The starting design is an antibody Fv that sits across a bacterial cold-shock domain (CSD) protein, with the heavy chain (HC) over its strands and both chains reaching the neighbouring loops and short helix.

Target: MAKMTGTVKWFSARRGYGFISDETEKDYFVHFSEIQTEGFRTLKPGQQVTFEAAEDEQGRELAKEVYPEDAVAEEEELGTSEAGL

Starting Fv: VH: QVQLQQPGAELVKPGASVKLSCKASGYTFTDDHMHWVKQRPGRGLEWIGRIIPELGYIAYNEKFKSKATLTVDKPSSTAYMALSSLTSADSAVYYCARLGFNVLNPEDYWGQGTTLTVSS VL: QAVVTQESALTTSPGETVTLTCRSSTGAVTNGGLFNWVQEKPDHLFTGLIGGTSYRIPGVPARFSGSLIGDKAALTITGGQTEDEAIYFCALEISLVNVFGGGTKLTVL

The two are predicted to dock like this:
Amino acid sequence: MAKMTGTVKWFSARRGYGFISDETEKDYFVHFSEIQTEGFRTLKPGQQVTFEAAEDEQGRELAKEVYPEDAVAEEEELGTSEAGL
Amino acid sequence: QVQLQQPGAELVKPGASVKLSCKASGYTFTDDHMHWVKQRPGRGLEWIGRIIPELGYIAYNEKFKSKATLTVDKPSSTAYMALSSLTSADSAVYYCARLGFNVLNPEDYWGQGTTLTVSS
Amino acid sequence: QAVVTQESALTTSPGETVTLTCRSSTGAVTNGGLFNWVQEKPDHLFTGLIGGTSYRIPGVPARFSGSLIGDKAALTITGGQTEDEAIYFCALEISLVNVFGGGTKLTVL
């Protein structure tokens, strides 16, 4: 699979998914289970990442093995009230 | 308050297809993921797949890719699983479930299950 | 595809501590896999216990805890009770895939 760089378009930590755009503004779906960070798996809009481009069985673009350039301190930003949902 | 409503039973013949339903209530249907799980006596639980109702993205257990098709109807807050080319090995209880892998949505909610019997 | 392995059966007594384990064939604990624990009681009554590996679901008794021990996920029941007799399943989510273990039948004598 191709290794790429991209920018997080948006990510919903609560829903557990979002999208990453490559340099051509092509969008790739990212599920939280693909995010390679210590702690809670989330991304911020504008964050730079590396990832493997993949497709689902319907041909839709996916991002796998997503590594953020700098880690987000996700557990500290979530707070206990958000985790208790 | 969260409820996942499934029909109690389905009886079908070998070789046929069936479409199982799961009506969600008590939450915004598009805010979470919907999973499907198979249970046979003595064989534990098998994860079939998951659909994200908002976007229609699906992940399947490889074992079930040629057997199951997951869809949703957003207006009715209903998830569906179609099973094709039924055999006696498909006789089982099938659950829809919200599974709490994400710590921001950690609660599990399970339907009561649909008992599918594939019999001549 | 990953295989998730659990003890097939365990026996404990009221008041004792028992730990159920869950191991993945693919090293999912070291690769950041997430584990859920679910209790099944008679007539297919499923109750979620632990989400996201260690988060106890609201309403679940405090005697239940989830953790990682080495390369295994663990469900610990501290001071087990007769009502804890059930089948316990773990489920793993990693890289879009979910796998259930075979379940542990816990007997409380």

All structures and binding outcomes here are computed, and none comes from an assay. Numbering is sequential along each chain. Binder residues carry HC or LC (light chain), and unlabelled residues are the target's.

CDR-H2 lies against Y17, F19, F29, R60 and L62. CDR-H1 and CDR-H3 meet the A13–R15 loop, with CDR-H3 extending to F32 and F40, while CDR-L3 faces H31, S33 and E34. Each round modifies the parent, the best design so far.

## Round 1

HC D31F replaces a salt bridge to R15, and HC L55G removes a leucine resting on Y17, F19 and F29. With both present, the predicted hold on the target loosens drastically. No reliable pose emerges, plausibly because a charge pair and a hydrophobic anchor disappear together.

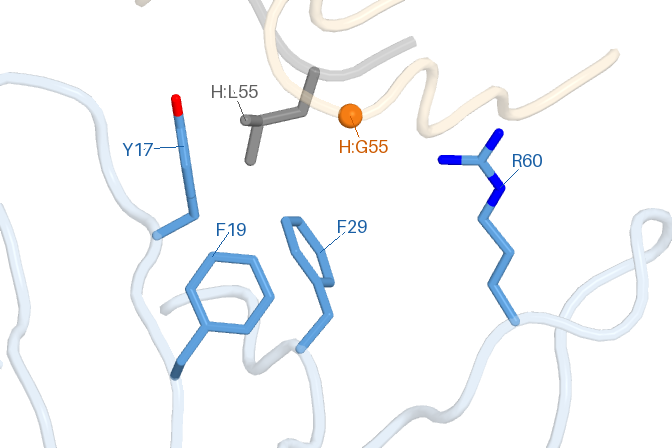
HC L55G beside Y17, F19, F29 and R60, with the old side chain gray, the new one orange and target residues blue. Only one of the repeated predictions is pictured each time, with dashes for its possible hydrogen bonds; the discussion ignores those that don't recur across predictions.

## Round 2

HC G56D and LC G32V replace glycines whose backbones hydrogen-bond to R60 and R41, respectively. This pair is predicted to make the binder inferior to the parent. HC D56 keeps its bond, but LC V32 only grazes R41, and HC N102 trades the A13 and R14 backbones for that of R41. That rearrangement may be the cost.

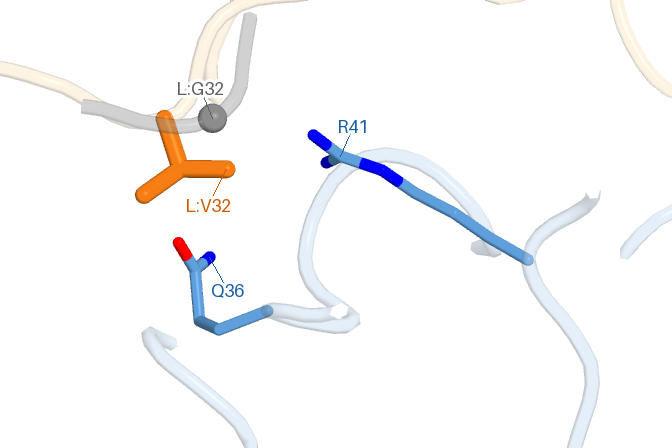
LC G32V near Q36 and R41, with the old binder overlaid on the new pose.

## Round 3

HC P53V changes a residue without stable target contact, and LC G32L revisits the glycine bonded to R41. Predicted affinity is neither gained nor lost, so the parent stays. LC L32 leans on Q36, perhaps offsetting the lost hydrogen bonds.

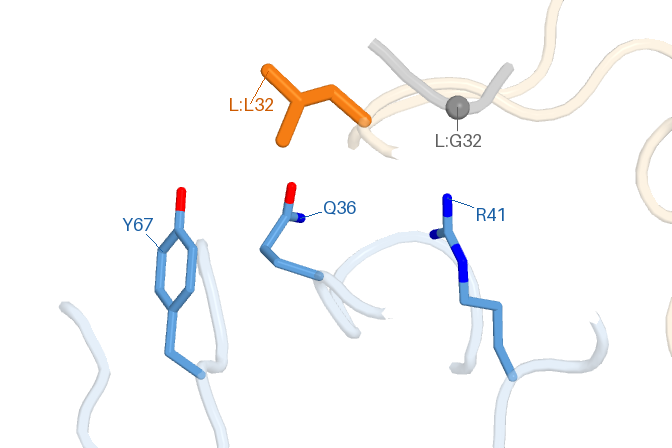
LC G32L with Q36, R41 and Y67.

## Round 4

HC N105S, LC Y55F and LC S95T alter residues touching the R14 backbone, A83, and E34 and K64, respectively. Modelled binding is essentially unchanged, and the parent stays. HC S105 preserves the backbone bond, while both LC contacts fade. New packing of HC F101 on G16 and F32 may compensate.

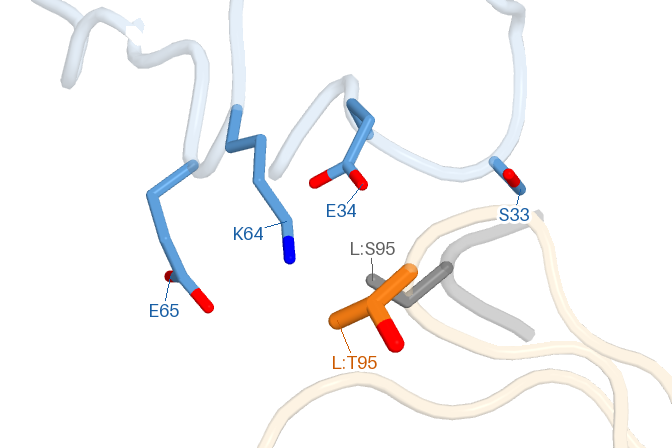
LC S95T among S33, E34, K64 and E65.

## Round 5

HC D31K reverses the charge paired with R15. It comes with HC E107W, at a site without steady contact, and LC G33D, at one grazing R41. The variant is predicted to be a much weaker binder, with no dependable pose. Lysine facing arginine is a likely culprit, though it is not tested alone.

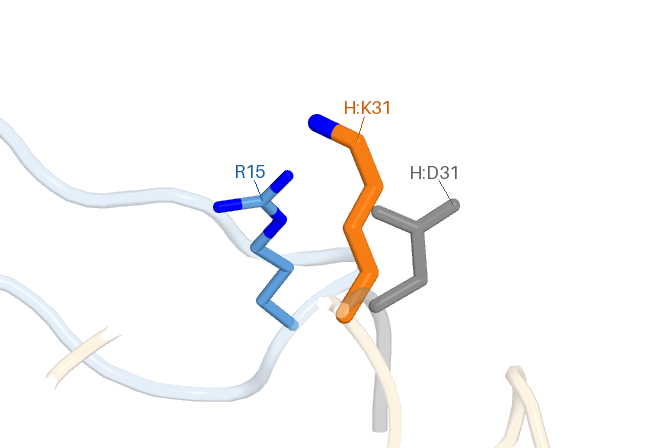
HC D31K near R15, with the variant overlaid on the earlier pose.

## Round 6

HC L55N and HC Y57A replace the side chains that together cover Y17, F19, F29 and L62. The modelled grip loosens severely. The complex has no convincing pose, probably because a polar amide and a methyl group cannot cover this aromatic surface.

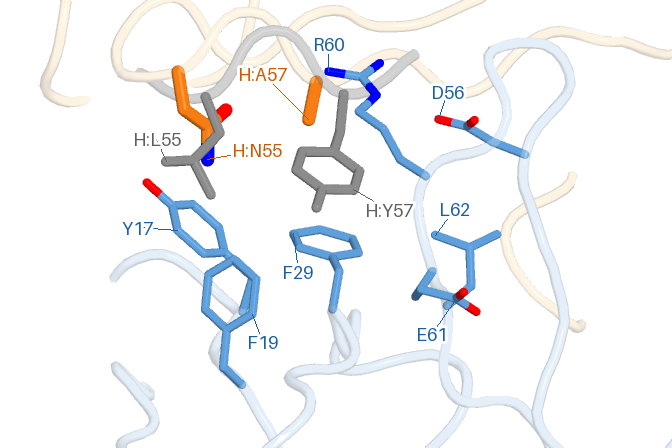
HC L55N and Y57A overlaid on the earlier pose, facing Y17, F19, F29, R60 and L62.

## Round 7

HC R50N changes a residue brushing H31, HC Y57W enlarges the ring on F19 and F29, and HC N102F removes an amide bonded to the A13 and R14 backbones. The result is expected to be far inferior to the parent. No pose is trustworthy, although crowding and lost hydrogen bonds are reasonable suspects.

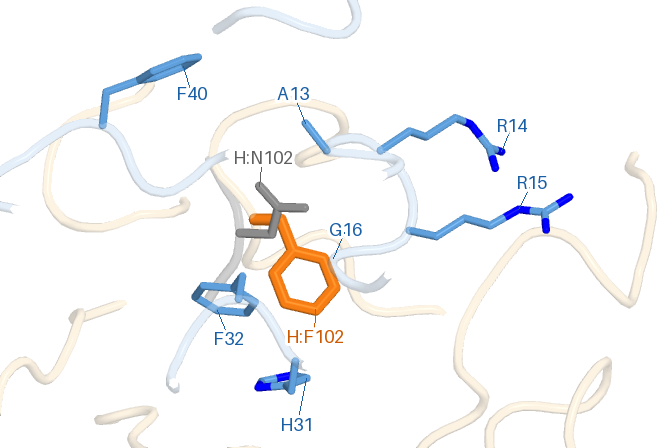
HC N102F near A13, R14, R15 and F32.

## Round 8

HC H33Y replaces a histidine bonded to the R15 backbone, and LC S95D a serine bonded to E34 and K64. Much of the predicted affinity is lost, and the pose is unresolved. Tyrosine may be too bulky, and aspartate could repel E34.

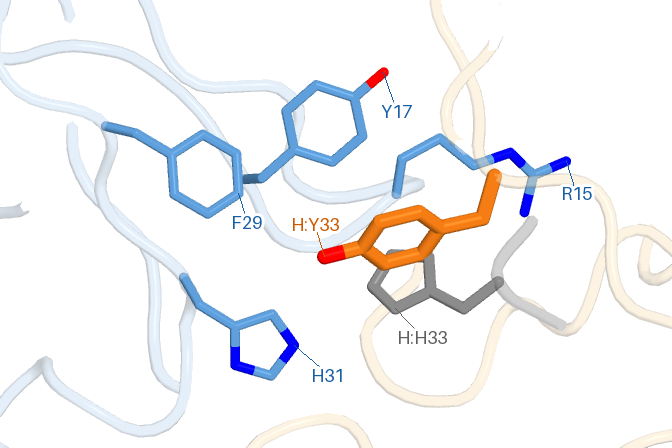
HC H33Y beside R15, Y17, F29 and H31.

## Round 9

HC L104F enlarges a residue against A13, R14 and F40. LC E93L replaces a glutamate against S33, and LC L96P a leucine contacting H31, S33 and E34. Computed binding improves, making this the new parent.

HC F104 reaches L78, LC L93 covers F32 as well as S33, and HC H33 gains a hydrogen bond to H31. LC P96 makes no steady contact. A hydrocarbon plausibly suits F32 better than a carboxylate does, but the three substitutions share the credit.

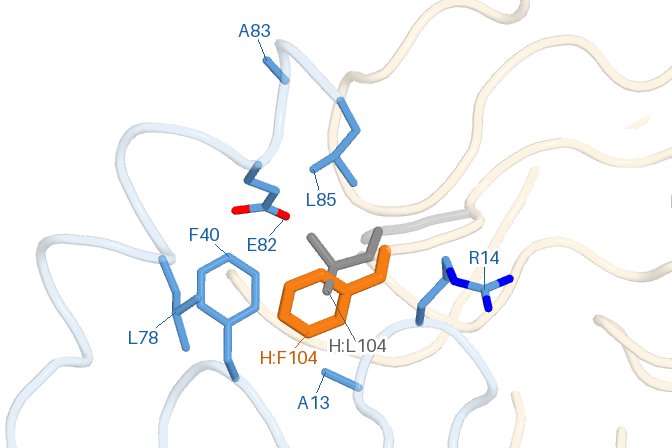
HC L104F with A13, R14, F40 and L78.

## Round 10

HC R50N again changes the residue brushing H31, now with HC V103W at the F40 contact. This variant is a weaker predicted binder than the parent. HC W103 still meets F40, but CDR-H2 loses contacts with F19, F29 and R60, suggesting that the loop sits less snugly.

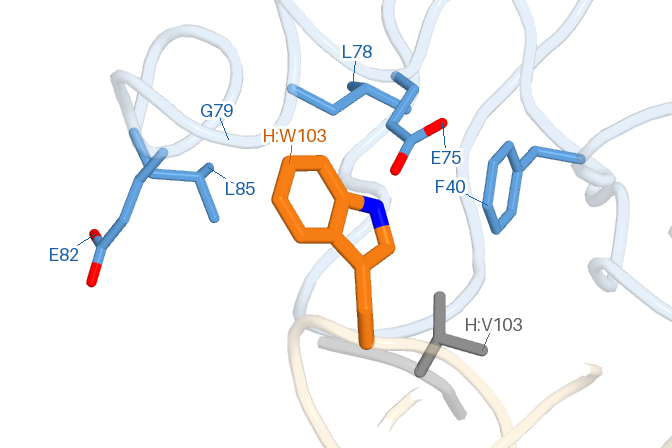
HC V103W near F40, L78 and E82.

## Round 11

HC D31N neutralises a residue now paired with both R14 and R15. HC I52L alters a contact with Y17 and F29, and LC L34R one with F32, S33 and R41. The predicted hold slackens greatly. HC L52 keeps its partners, but the salt bridges vanish and LC R34 merely brushes R41. Shifting toward positive charge likely suits these arginines poorly.

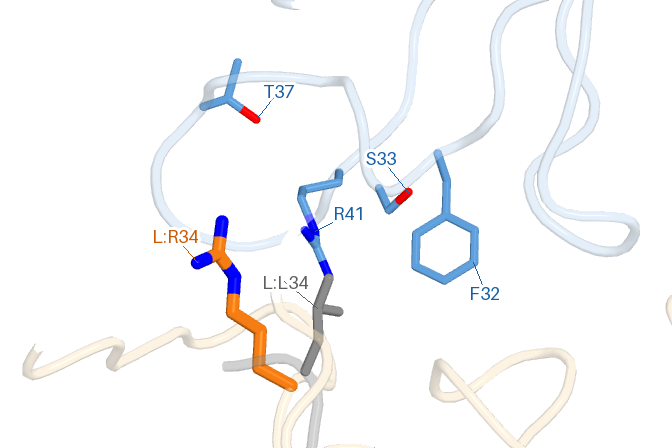
LC L34R with F32, S33, T37 and R41.

## Round 12

HC N102A trims a residue lying on F32, and LC L93I reshapes another on F32 and S33. The variant is predicted to bind less well than the parent. LC I93 retains its partners while HC A102 loses contact, which points tentatively to the missing asparagine.

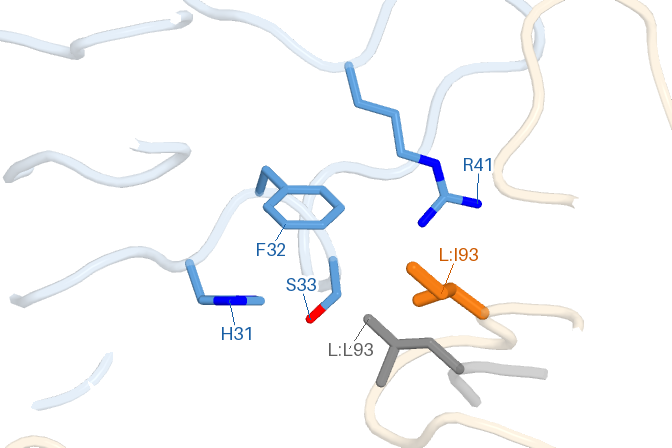
LC L93I beside H31, F32, S33 and R41.

## Round 13

LC G32L replaces a glycine now just skimming G39, and LC S95G removes a serine bonded to S33 and E34. Predicted affinity is gained, and both carry forward. Neither new residue makes a firm contact, so the benefit looks indirect. Elsewhere, HC T30 bonds to R15, HC F101 meets G16 and HC N102 reaches F40.

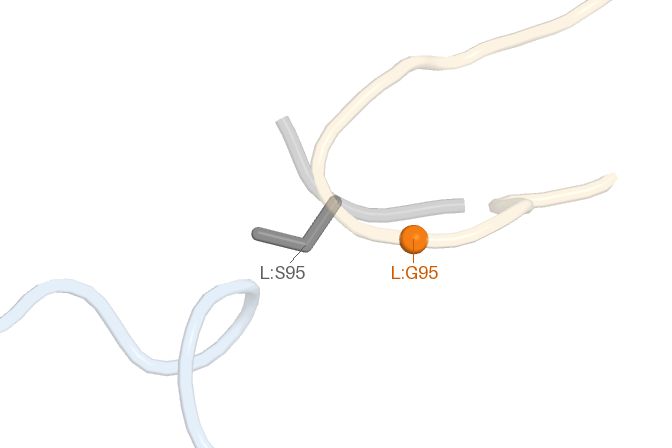
LC S95G, with the old binder overlaid on the new pose and no target residue close enough to draw.

## Round 14

HC Y57W enlarges the ring on F19, F29, R60 and L62, while LC N31M replaces a light contact with the T37–R41 loop. Modelled binding is sharply reduced. HC W57 leaves F19 for D56 and E61, and LC M31 has no stable partner. As in round 7, the indole may fit poorly.

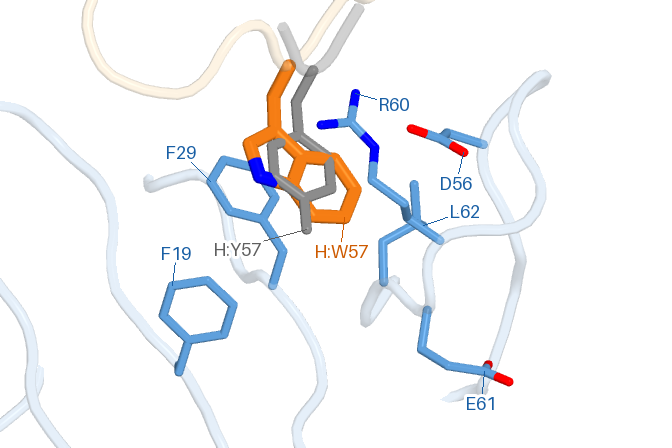
HC Y57W with F19, F29, D56, R60, E61 and L62.

## Round 15

LC L32I changes a leucine without steady contact, and LC P96L reverts a proline grazing S33 and E34. The variant is predicted to bind more weakly than the parent. LC I32 reaches Q36 and R41, and LC L96 regains H31 and E34, though HC T30 loses R15. The contacts do not readily explain the drop.

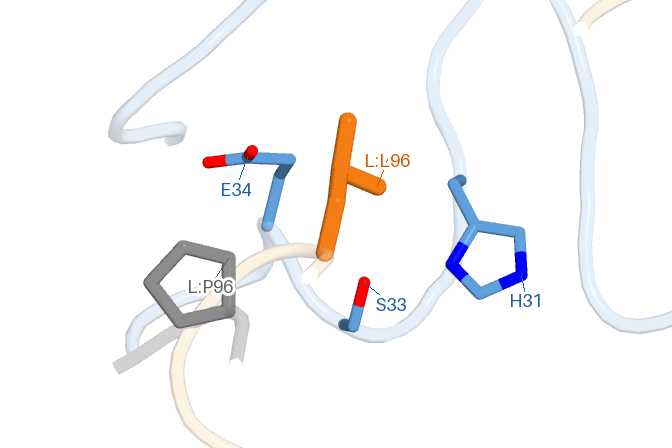
LC P96L beside H31, S33 and E34.

## Round 16

HC H33E replaces a histidine contacting the R15 backbone, H31 and F32. LC G95K adds a side chain where glycine skims S33 and R41. With both present, the predicted hold tightens, giving a new parent.

The pose shifts. LC K95 forms salt bridges with E34 and E65, HC E33 hydrogen-bonds to H31, and HC D32 pairs with R14. Better charge matching is the likely reason, consistent with the poor showing of aspartate at LC 95 in round 8.

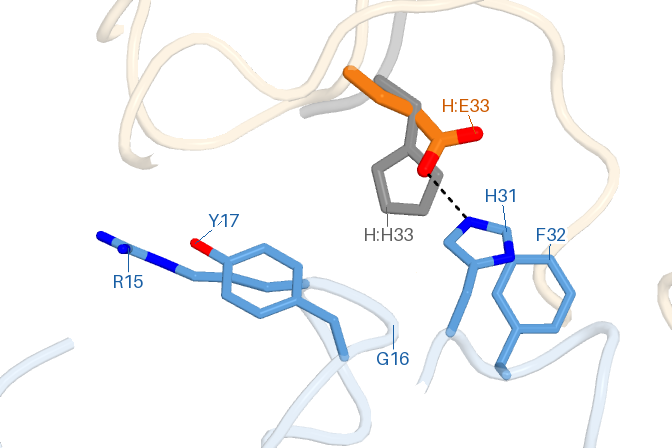
HC H33E with R15, Y17, H31 and F32.

## Round 17

HC N102R replaces the amide now bonded again to the A13 and R14 backbones, and LC N31S shortens a residue skimming T37, E38 and R41. The variant is expected to be inferior to the parent. HC R102 keeps the R14 bond but lies against R15, and the pose moves, breaking the HC D32 salt bridge. Added positive charge may unsettle this basic loop.

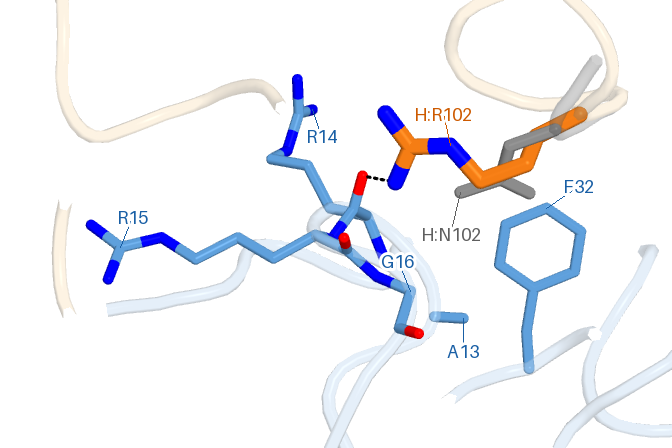
HC N102R near A13, R14, R15 and F32.

## Round 18

HC Y57G removes the ring on F19, F29, R60 and L62, and HC F101L alters a marginal F32 contact. Computed affinity falls steeply. HC G57 only brushes R60, and HC G56 loses its bond there, so the uncovered hydrophobic patch probably explains most of the loss.

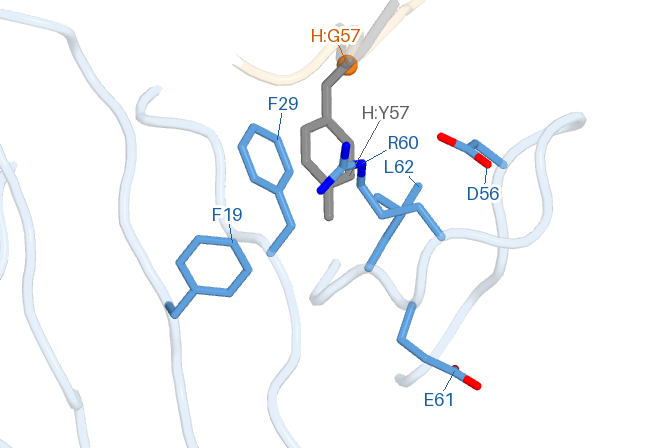
HC Y57G facing F19, F29, R60 and L62.

## What the target wants

The best design comes from round 16 and is predicted to bind far better than the start, with a confidently modelled interface. It carries HC H33E and L104F, plus LC G32L, E93L, S95K and L96P.

Final Fv: VH: QVQLQQPGAELVKPGASVKLSCKASGYTFTDDEMHWVKQRPGRGLEWIGRIIPELGYIAYNEKFKSKATLTVDKPSSTAYMALSSLTSADSAVYYCARLGFNVFNPEDYWGQGTTLTVSS VL: QAVVTQESALTTSPGETVTLTCRSSTGAVTNLGLFNWVQEKPDHLFTGLIGGTSYRIPGVPARFSGSLIGDKAALTITGGQTEDEAIYFCALLIKPVNVFGGGTKLTVL

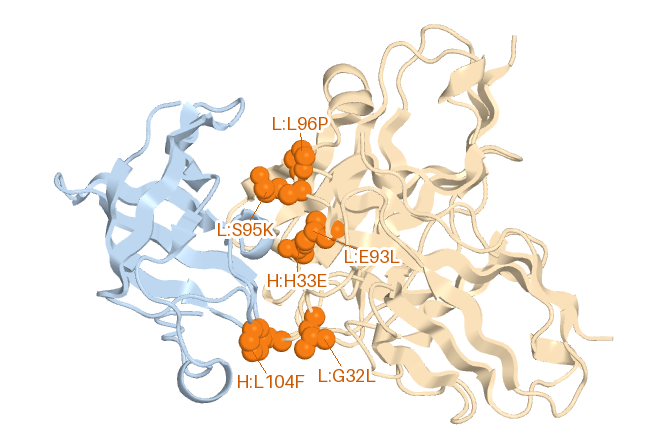
The final complex, with the target pale blue, the binder pale orange and side chains that differ from the start as orange spheres.

The predictions favor hydrophobic cover for Y17, F19, F29 and L62, supplied by HC I52, L55 and Y57. Every variant that shrinks HC L55, or shrinks or enlarges HC Y57, fares much worse. The predictions also favor acids at HC 31 and 32 for R15 and R14, with asparagine at HC 102 bonding to that loop's backbone.

Around the helix, the preferred design offers HC E33 to H31, LC L93 to F32 and LC K95 to E34 and E65, while HC V103 and F104 cover F40. The things to avoid appear to be added positive charge near R14, R15 or R41, an acid facing E34, and extra contacts that disturb CDR-H2. Since every round combines substitutions, these individual preferences remain inferences.